The binder covered a stretch of strands and neighboring loops on a DUF2848 domain-containing protein, a surface where nonpolar side chains lay among lysines and acidic residues. All structures and binding effects described here were computed, and none was tested by experiment.

Target sequence: MGLEVINKDGLSETVDFEVKYLVLGGYSGRNTEGVMKHIEELAKLGVPKPPRVPMLYPISRYLLRFDEEVEVLDDKTNGEVEYVLFVDKDILYVTVGSDHTDRDLEKYGVRKSKQMYPVIIPKKVWKYKDVKDHWDEIVIKSFITVKGKEILYQEDPLKALYPPEKLIEDIEKELKIDKNGLVIFSGTIPSITGELLFGEEFKILMHDPVLKRSLEHKYNIKILPGIPEKSEGE

Starting binder sequence: GLEEEAAMLRRQIAIVSTLVKGVARAYTAVVENVDKSDDEGAVNRTLATLYRILKGLLKIRVRLRNRLDEVEAEIRRRRQ

Modelled complex:
């Protein structure tokens, strides 16, 4: 796939990237660390560990899309803003992404729900080395459009999320794969209210206040025509 | 001391977080009821004001979290 790498001077270059694995993380940075310590202490007292605490979800590579429209089955869907890593040998690229999610299906199984809809990114990326030293100051945001008005849905600095190097290390160890060709979605931040919001468009944005630049993408949410099921209104 | 400062920062963060939720909900409610207003200009000015307040509160919360992180790190250093 072709990535448009935006350098510090604003000039761009195209890099061909072979996606070998696409992995969604479900980490909450500080929350995850505290939970892990608690689980380990309880295990020493004989309480069984839960089945899995680090949440890593490999999904099909064809779900990684640049589209400006996502087709969905109903109105109970929205996106989740995340940072996204591309691992190319010694070079790490970063961008912003959305993990579009069916909130009804998610209640029955997170793993399968993540396989249902595409994960969306812009074509534009930054080199991680250009932002690494001020990573904690970079902000990600999402907006949902309702009745033609953009509503701020999520906003936090990247320090709220699991760090890139640790995330790569965990994936290599847990999935036993070579990191070259790996695309990773970090996990998301909470909505501002803690409540779900649904609308007609989802916009993602990552802003670097030090280099004074942003990456963004917006996509429409199109509900497919309904097909009545036999049990519905029979 | 530092412990007392950390406790104060946690309370301030909780207060700001409650205000963030309230302002965000108010913004959403105005959007959801836009069809019931005869004055689009007044609606848009209200939304702009609420959004400015929301952004200000979010910046304050980031500053408070950063200071809390510094205080907690120093507490851990002094305990070693």
């Amino acid at each position: 796939m072709g990535l448009e790498v935006i350098n510090k001077d604003g000039l761009s270059e195209t890099v061909d990237f072979e996606v070998k694995y696409l992995v969604l993380g479900g980490y909450s940075g500080r929350n995850t660390e505290g939970v892990m310590k608690h689980i380990e202490e309880l295990a020493k007292l004989g309480v069984p560990k839960p089945p899995r605490v680090p949440m890593l979800y490999p999904i099909s590579r064809y779900l990684l899309r640049f589209d400006e429209e996502v087709e969905v089955l109903d109105d109970k869907t929205n996106g989740e803003v995340e940072y996204v890593l591309f691992v190319d040998k010694d070079i790490l690229y970063v961008t912003v992404g959305s993990d579009h999610t069916d909130r009804d299906l998610e209640k029955y199984g997170v793993r399968k729900s993540k396989q249902m809809y595409p994960v969306i990114i812009p074509k534009k990326v930054w080199k991680y080395k250009d932002v690494k030293d001020h990573w904690d100051e970079i902000v990600i945001k999402s907006f949902i459009t309702v009745k033609g008005k953009e509503i701020l849905y999520q906003e936090d600095p990247l320090k709220a999320l699991y760090p890139p190097e640790k995330l790569i290390e965990d994936i290599e160890k847990e999935l036993k794969i070579d990191k070259n060709g790996l695309v990773i979605f970090s996990g998301t931040i909470p909505s501002i209210t803690g409540e779900l919001l649904f609308g007609e468009e989802f916009k993602i944005l990552m802003h670097d206040p030090v280099l004074k630049r942003s990456l963004e993408h917006k996509y429409n949410i199109k509900i497919l025509p309904g097909i009545p099921e036999k049990s519905e209104g029979e | 001391g530092l412990e007392e400062e950390a406790a104060m920062l946690r309370r301030q963060i909780a207060i700001v977080s409650t205000l963030v939720k309230g302002v965000a909900r108010a913004y959403t409610a105005v959007v959801e009821n836009v069809d019931k207003s005869d004055d689009e200009g007044a609606v848009n000015r209200t939304l702009a004001t609420l959004y400015r307040i929301l952004k200000g509160l979010l910046k304050i919360r980031v500053r408070l979290r950063n200071r809390l992180d510094e205080v907690e790190a120093e507490i851990r250093r002094r305990r070693q």

The binder had 80 residues, so every higher residue number below belongs to the target. Its first helix lay against Ile151 and the target loop bearing Ile192, Thr193 and Glu195. Its connecting loop met Lys147, and its second helix ran from Lys149 past Leu152 and Glu155 to Lys159. Each mutant was made from and compared with the reference, meaning the best design up to that point, and its swaps were kept only if it ranked higher.

The first mutant had isoleucine in place of Val20, alanine in place of Arg25, and arginine in place of both Glu32 and Lys55. It ranked far lower than the starting design and could not be placed reliably on the target. Alanine could not preserve the packing of Arg25 against Thr193 or its salt bridge to Glu195, a plausible cost, though inseparable from the other swaps.

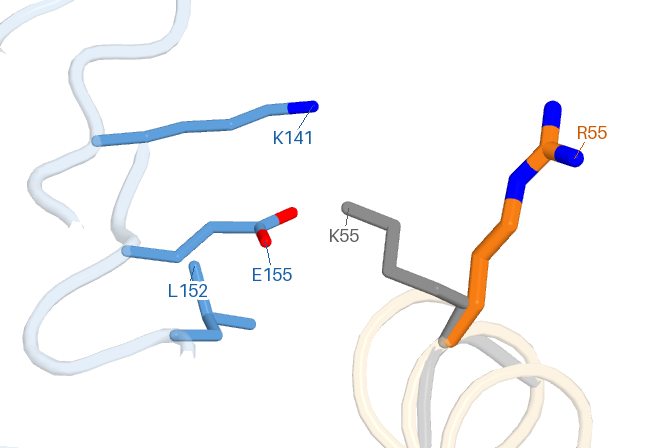
Arginine (orange) in place of Lys55 (gray) is overlaid on the reference pose, with target Lys141, Leu152 and Glu155 in blue. Each close-up shows one of several predicted models, with close polar atoms joined by dashes; the text follows the consensus of the predictions, so the two can differ.

Methionine in place of Thr28, leucine in place of Val31, and tyrosine in place of both Lys55 and Val62 were computed to be strongly unfavorable. No dependable complex emerged. On the first helix, Val31 had nestled among Val146, Lys149 and Ile151, with Thr28 also against Ile151, so longer side chains may have crowded this patch.

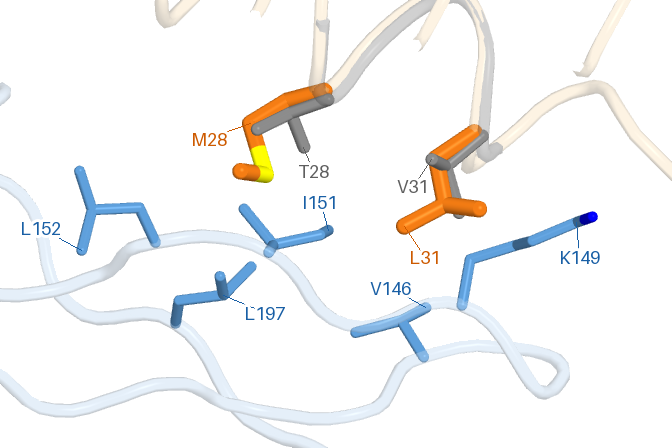
Leucine in place of Val31 and methionine in place of Thr28 are overlaid near target Val146, Lys149 and Ile151.

A mutant with leucine in place of Ala24, glutamine in place of Leu47, serine in place of Tyr51 and glutamate in place of Asp69 ranked far lower. Its position on the target was uncertain. Leu47 and Tyr51 had seated the second helix against Lys149 and Leu152, and their polar replacements probably offered less packing surface, while leucine added bulk where Ala24 had met Ile192.

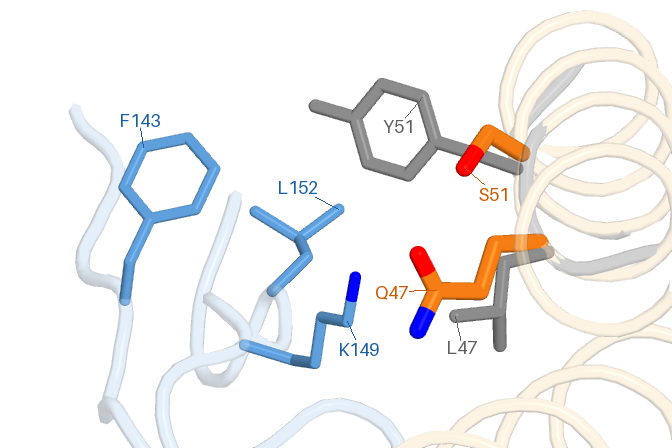
Serine in place of Tyr51 and glutamine in place of Leu47 are overlaid beside target Phe143, Lys149 and Leu152.

With tyrosine in place of Arg25, methionine in place of Val34, and glutamate in place of both Lys36 and Lys55, the binder ranked far higher and became the reference. Tyr25 kept the contact with Thr193 and exchanged the salt bridge to Glu195 for packing and a hydrogen bond, a dual role suited to a ring tipped with a hydroxyl. In the binder's loop, valine had rested against Lys147, whereas Met34 reached both Lys147 and Lys149 and made a backbone hydrogen bond to the former. Lysine has a long hydrocarbon stem against which a flexible nonpolar side chain can settle.

Glu55 paired with Lys141 but sat near the like charge of Glu155, the reverse of the lysine's situation. Position 36 had no lasting contact before or after. Elsewhere, Asp35 lost its salt bridge to Lys147 and Glu40 gained one to Lys149. The improvement could be credited only to the four swaps together.

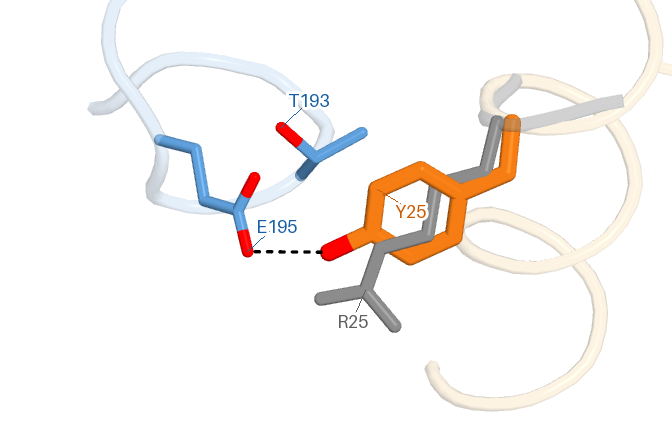
Tyrosine in place of Arg25 is shown with target Thr193 and Glu195.

Leucine in place of Tyr51, combined with methionine in place of Asn66, was computed to be highly unfavorable. In the reference, the tyrosine ring spanned Phe143 and Leu152, but leucine only grazed Leu152. Farther along the second helix, methionine gave up the hydrogen bond to Lys159 and found no steady partner. Met34 also ceased to pack against Lys147, so the penalty may have been spread over several sites.

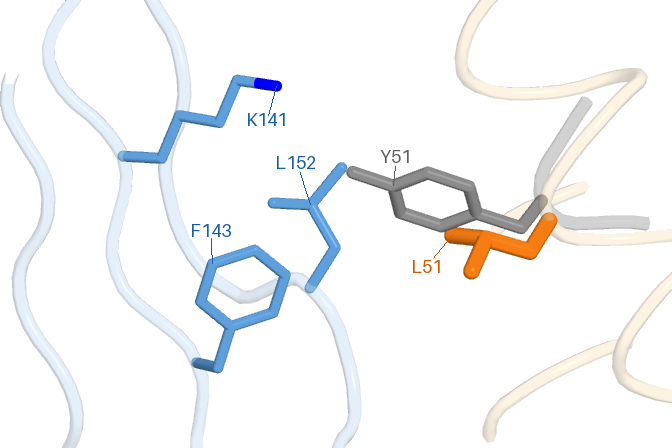
Leucine in place of Tyr51 is shown with target Lys141, Phe143 and Leu152.

The next mutant carried arginine in place of Lys21, alanine in place of Leu54, methionine in place of Leu58 and asparagine in place of Asp69, and it ranked far lower. Leu54 had bridged Leu152 and Ile192, and the short alanine reached neither. Arg21 still met Thr193, Met58 added Leu152 to its contact with Glu155, and Asn69 held Lys159 by a hydrogen bond instead of a salt bridge. Although Arg65 gained packing against Pro157, Thr28 lost its packing on Ile151, Met34 its packing on Lys147, and Glu55 its salt bridge to Lys141, suggesting a general loosening.

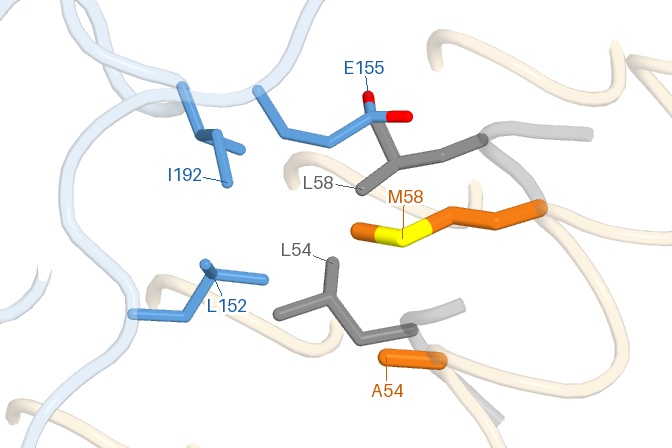
Methionine in place of Leu58 and alanine in place of Leu54 appear with target Leu152, Glu155 and Ile192.

Leucine in place of both Tyr27 and Glu40, isoleucine in place of Glu32 and alanine in place of Asn44 were together computed to be strongly unfavorable. The complex could not be modeled with confidence. All four original residues had made polar contacts: Tyr27 to the backbone of Glu150, Glu32 through its own backbone to Lys147, and Glu40 and Asn44 to Lys149. Hydrocarbon side chains form neither hydrogen bonds nor salt bridges, which may account for the drop.

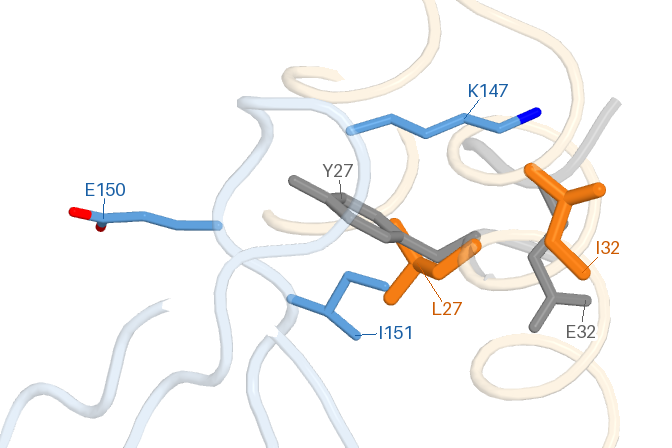
Isoleucine in place of Glu32 and leucine in place of Tyr27 are overlaid near target Lys147, Glu150 and Ile151.

Lysine in place of Glu55 and tyrosine in place of Val62 left the ranking essentially unchanged, and the reference stood. Lys55 regained the salt bridge to Glu155 along with the like-charge approach to Lys141. Tyr62 kept valine's contact with Pro157 and added a hydrogen bond to the backbone of Glu155, while Leu58 lost its packing on that residue. Either charge may have been a similar compromise at position 55, or the two swaps may have offset each other.

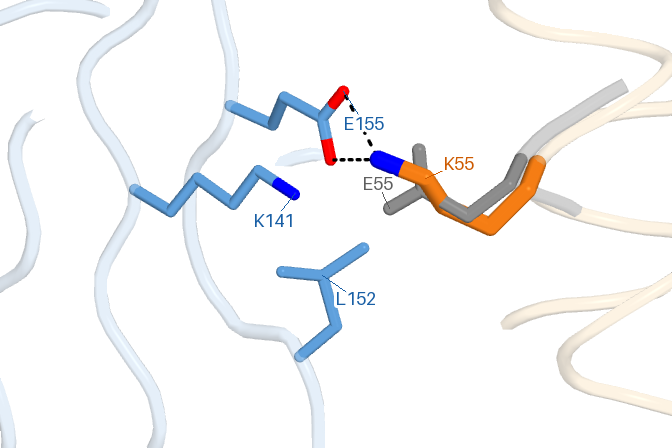
Lysine in place of Glu55 is shown with target Lys141, Leu152 and Glu155.

A mutant bearing isoleucine in place of Thr28 and glutamate in place of Ala42 ranked higher, and both swaps passed into the reference. Like threonine, Ile28 lay against Ile151; it kept the branched shape but offered a wholly nonpolar surface, plausibly a better match. Position 42, on the second helix, had no persistent target contact in either form. Since the contact partners were unchanged, they did not reveal which swap mattered.

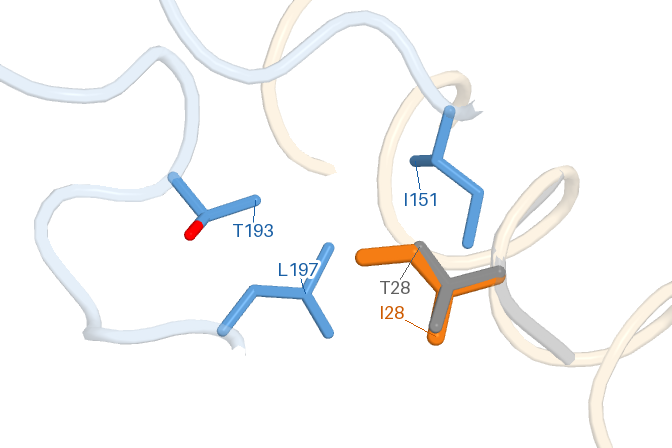
Isoleucine in place of Thr28 is shown with target Ile151, Thr193 and Leu197.

Isoleucine in place of Lys21 with aspartate in place of Asn33 ranked far lower. Both sites were on the first helix, where Lys21 had leaned on Thr193 and Asn33 had only brushed Lys147. The mutant had no trustworthy placement, and these modest contacts did not explain so large a fall.

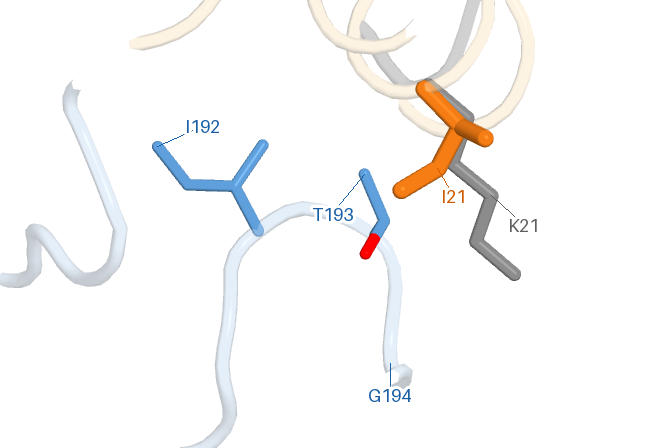
Isoleucine in place of Lys21 is overlaid beside target Ile192, Thr193 and Gly194.

Glycine in place of Lys21, lysine in place of Glu32, aspartate in place of Glu55 and glutamate in place of Leu58 were computed to be highly unfavorable. The binding geometry was left unresolved. Glycine removed the side chain that met Thr193 and may have weakened the first helix, while Glu58 would have brought negative charge to where leucine had rested on the acidic Glu155.

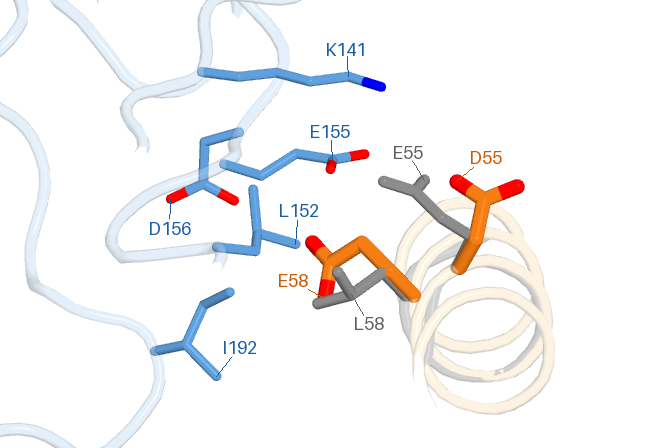
Glutamate in place of Leu58 and aspartate in place of Glu55 are overlaid near target Lys141, Leu152, Glu155 and Asp156.

Another mutant combined methionine in place of Val20, threonine in place of Ile28, glutamate in place of Asn44 and isoleucine in place of Glu55. It ranked far lower, with no reliable bound arrangement. Val20 had scarcely reached Ile192, but the other swaps reduced the nonpolar surface facing Ile151, altered a hydrogen-bond partner of Lys149 and removed the charge paired with Lys141. Any of these could have contributed.

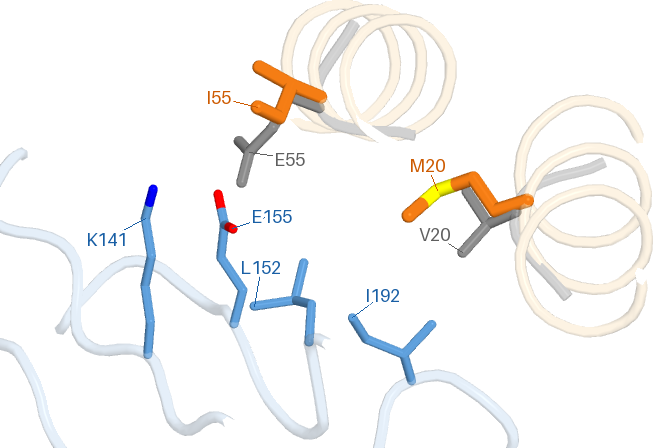
Isoleucine in place of Glu55 and methionine in place of Val20 are overlaid near target Lys141, Glu155 and Ile192.

Proline in place of Glu32 and glutamine in place of Leu58 were computed to be strongly unfavorable. No convincing complex was obtained. Proline lacks an amide hydrogen and may have distorted the end of the first helix, where the backbone bonded to Lys147. Glutamine, meanwhile, put a polar group where leucine had packed against Glu155.

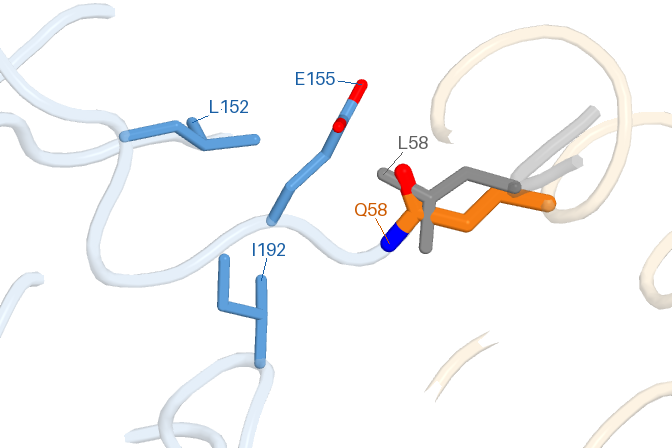
Glutamine in place of Leu58 is shown with target Leu152, Glu155 and Ile192.

With methionine in place of Val20 and isoleucine in place of Tyr51, the binder ranked lower. Met20, like valine, only skimmed Ile192. Ile51 held on to Leu152 but lost Phe143, and new contacts from Ala24 to Ile192 and from Arg61 to Asp156 evidently did not compensate. As with leucine at position 51, an aliphatic side chain seemed unable to cover what the ring had, although neither swap was tested alone.

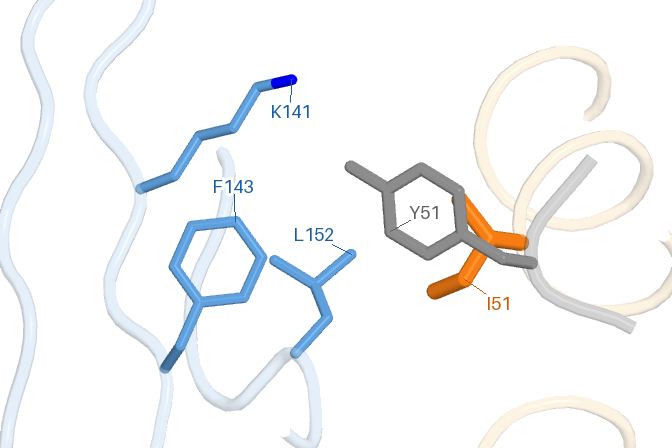
Isoleucine in place of Tyr51 is shown with target Lys141, Phe143 and Leu152.

Arginine in place of Glu32, lysine in place of Met34, methionine in place of Leu54 and glutamine in place of Asn66 gave a mutant that ranked far lower. Its placement was doubtful. Two new positive charges near Lys147 and Lys149 may have been repelled, and the other swaps reshaped the residue bridging Leu152 and Ile192 and lengthened a partner of Lys159.

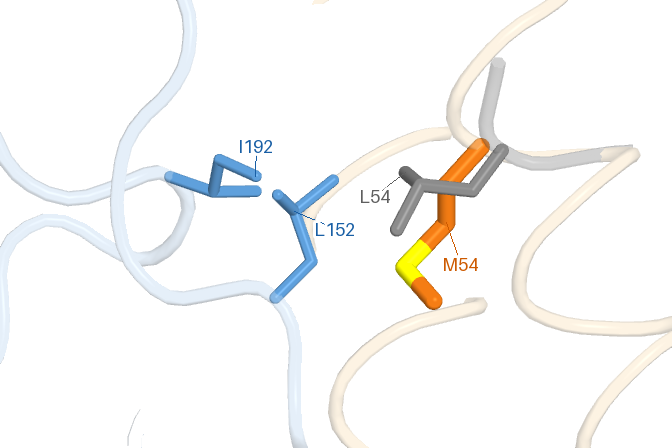
Methionine in place of Leu54 is overlaid beside target Leu152 and Ile192.

Glutamate in place of Ala24 together with histidine in place of Glu55 was computed to be highly unfavorable. The model gave no secure position for the binder. Ala24 had sat just within reach of Ile192 and Thr193, where a larger, charged group may have been hard to accommodate, and a mostly neutral histidine would not have kept the salt bridge to Lys141.

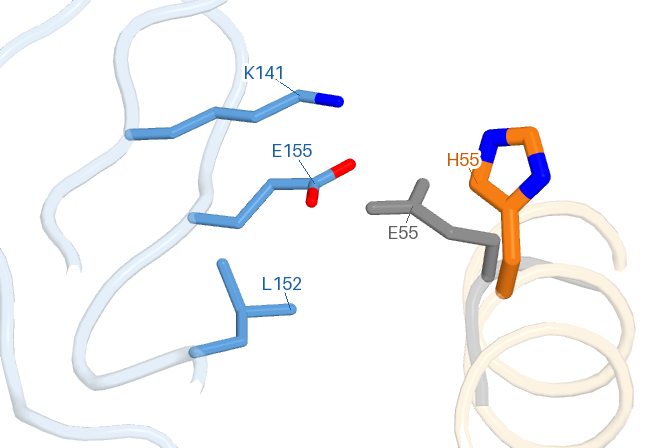
Histidine in place of Glu55 is overlaid beside target Lys141, Leu152 and Glu155.

The best design overall thus differed from the start by Tyr25, Ile28, Met34, Glu36, Glu42 and Glu55. It ranked far higher than the starting binder, and its interface was predicted with confidence.

Final binder sequence: GLEEEAAMLRRQIAIVSTLVKGVAYAYIAVVENMDESDDEGEVNRTLATLYRILEGLLKIRVRLRNRLDEVEAEIRRRRQ

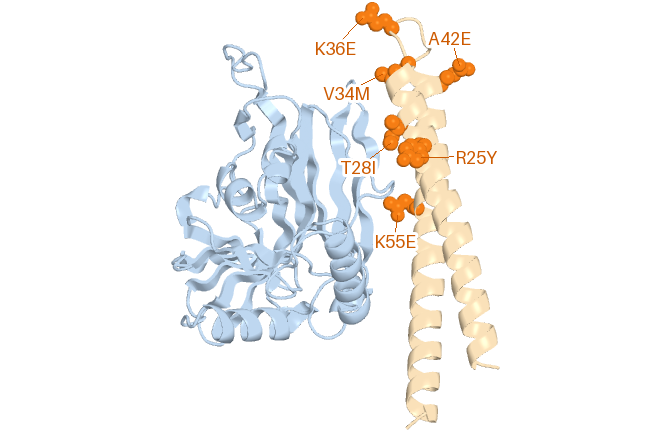
The final complex is shown with the target in pale blue, the binder in pale orange and the side chains that differ from the start as orange spheres.

Because swaps always came in groups, the preferences at single positions remained inferences. On the first helix, the predictions favored branched nonpolar residues at 28 and 31 against Ile151, Lys21 against Thr193, and tyrosines at 25 and 27 that combined packing with hydrogen bonds to Glu195 and the Glu150 backbone. Around Lys147 and Lys149, they favored methionine at 34 for packing, backbone hydrogen bonds from 32 and 34, and acidic or polar partners at 40 and 44. Along the second helix, they favored an aromatic ring at 51 across Phe143 and Leu152, leucines at 47, 54 and 58, and a charged residue at 55, with Arg65 facing Asp156 and with Asn66 and Asp69 facing Lys159. They disfavored combinations that shrank 51 or 54, made the packing leucines polar, enlarged 24, put proline at 32, or met the target's lysine pair with added positive charge or without polar partners.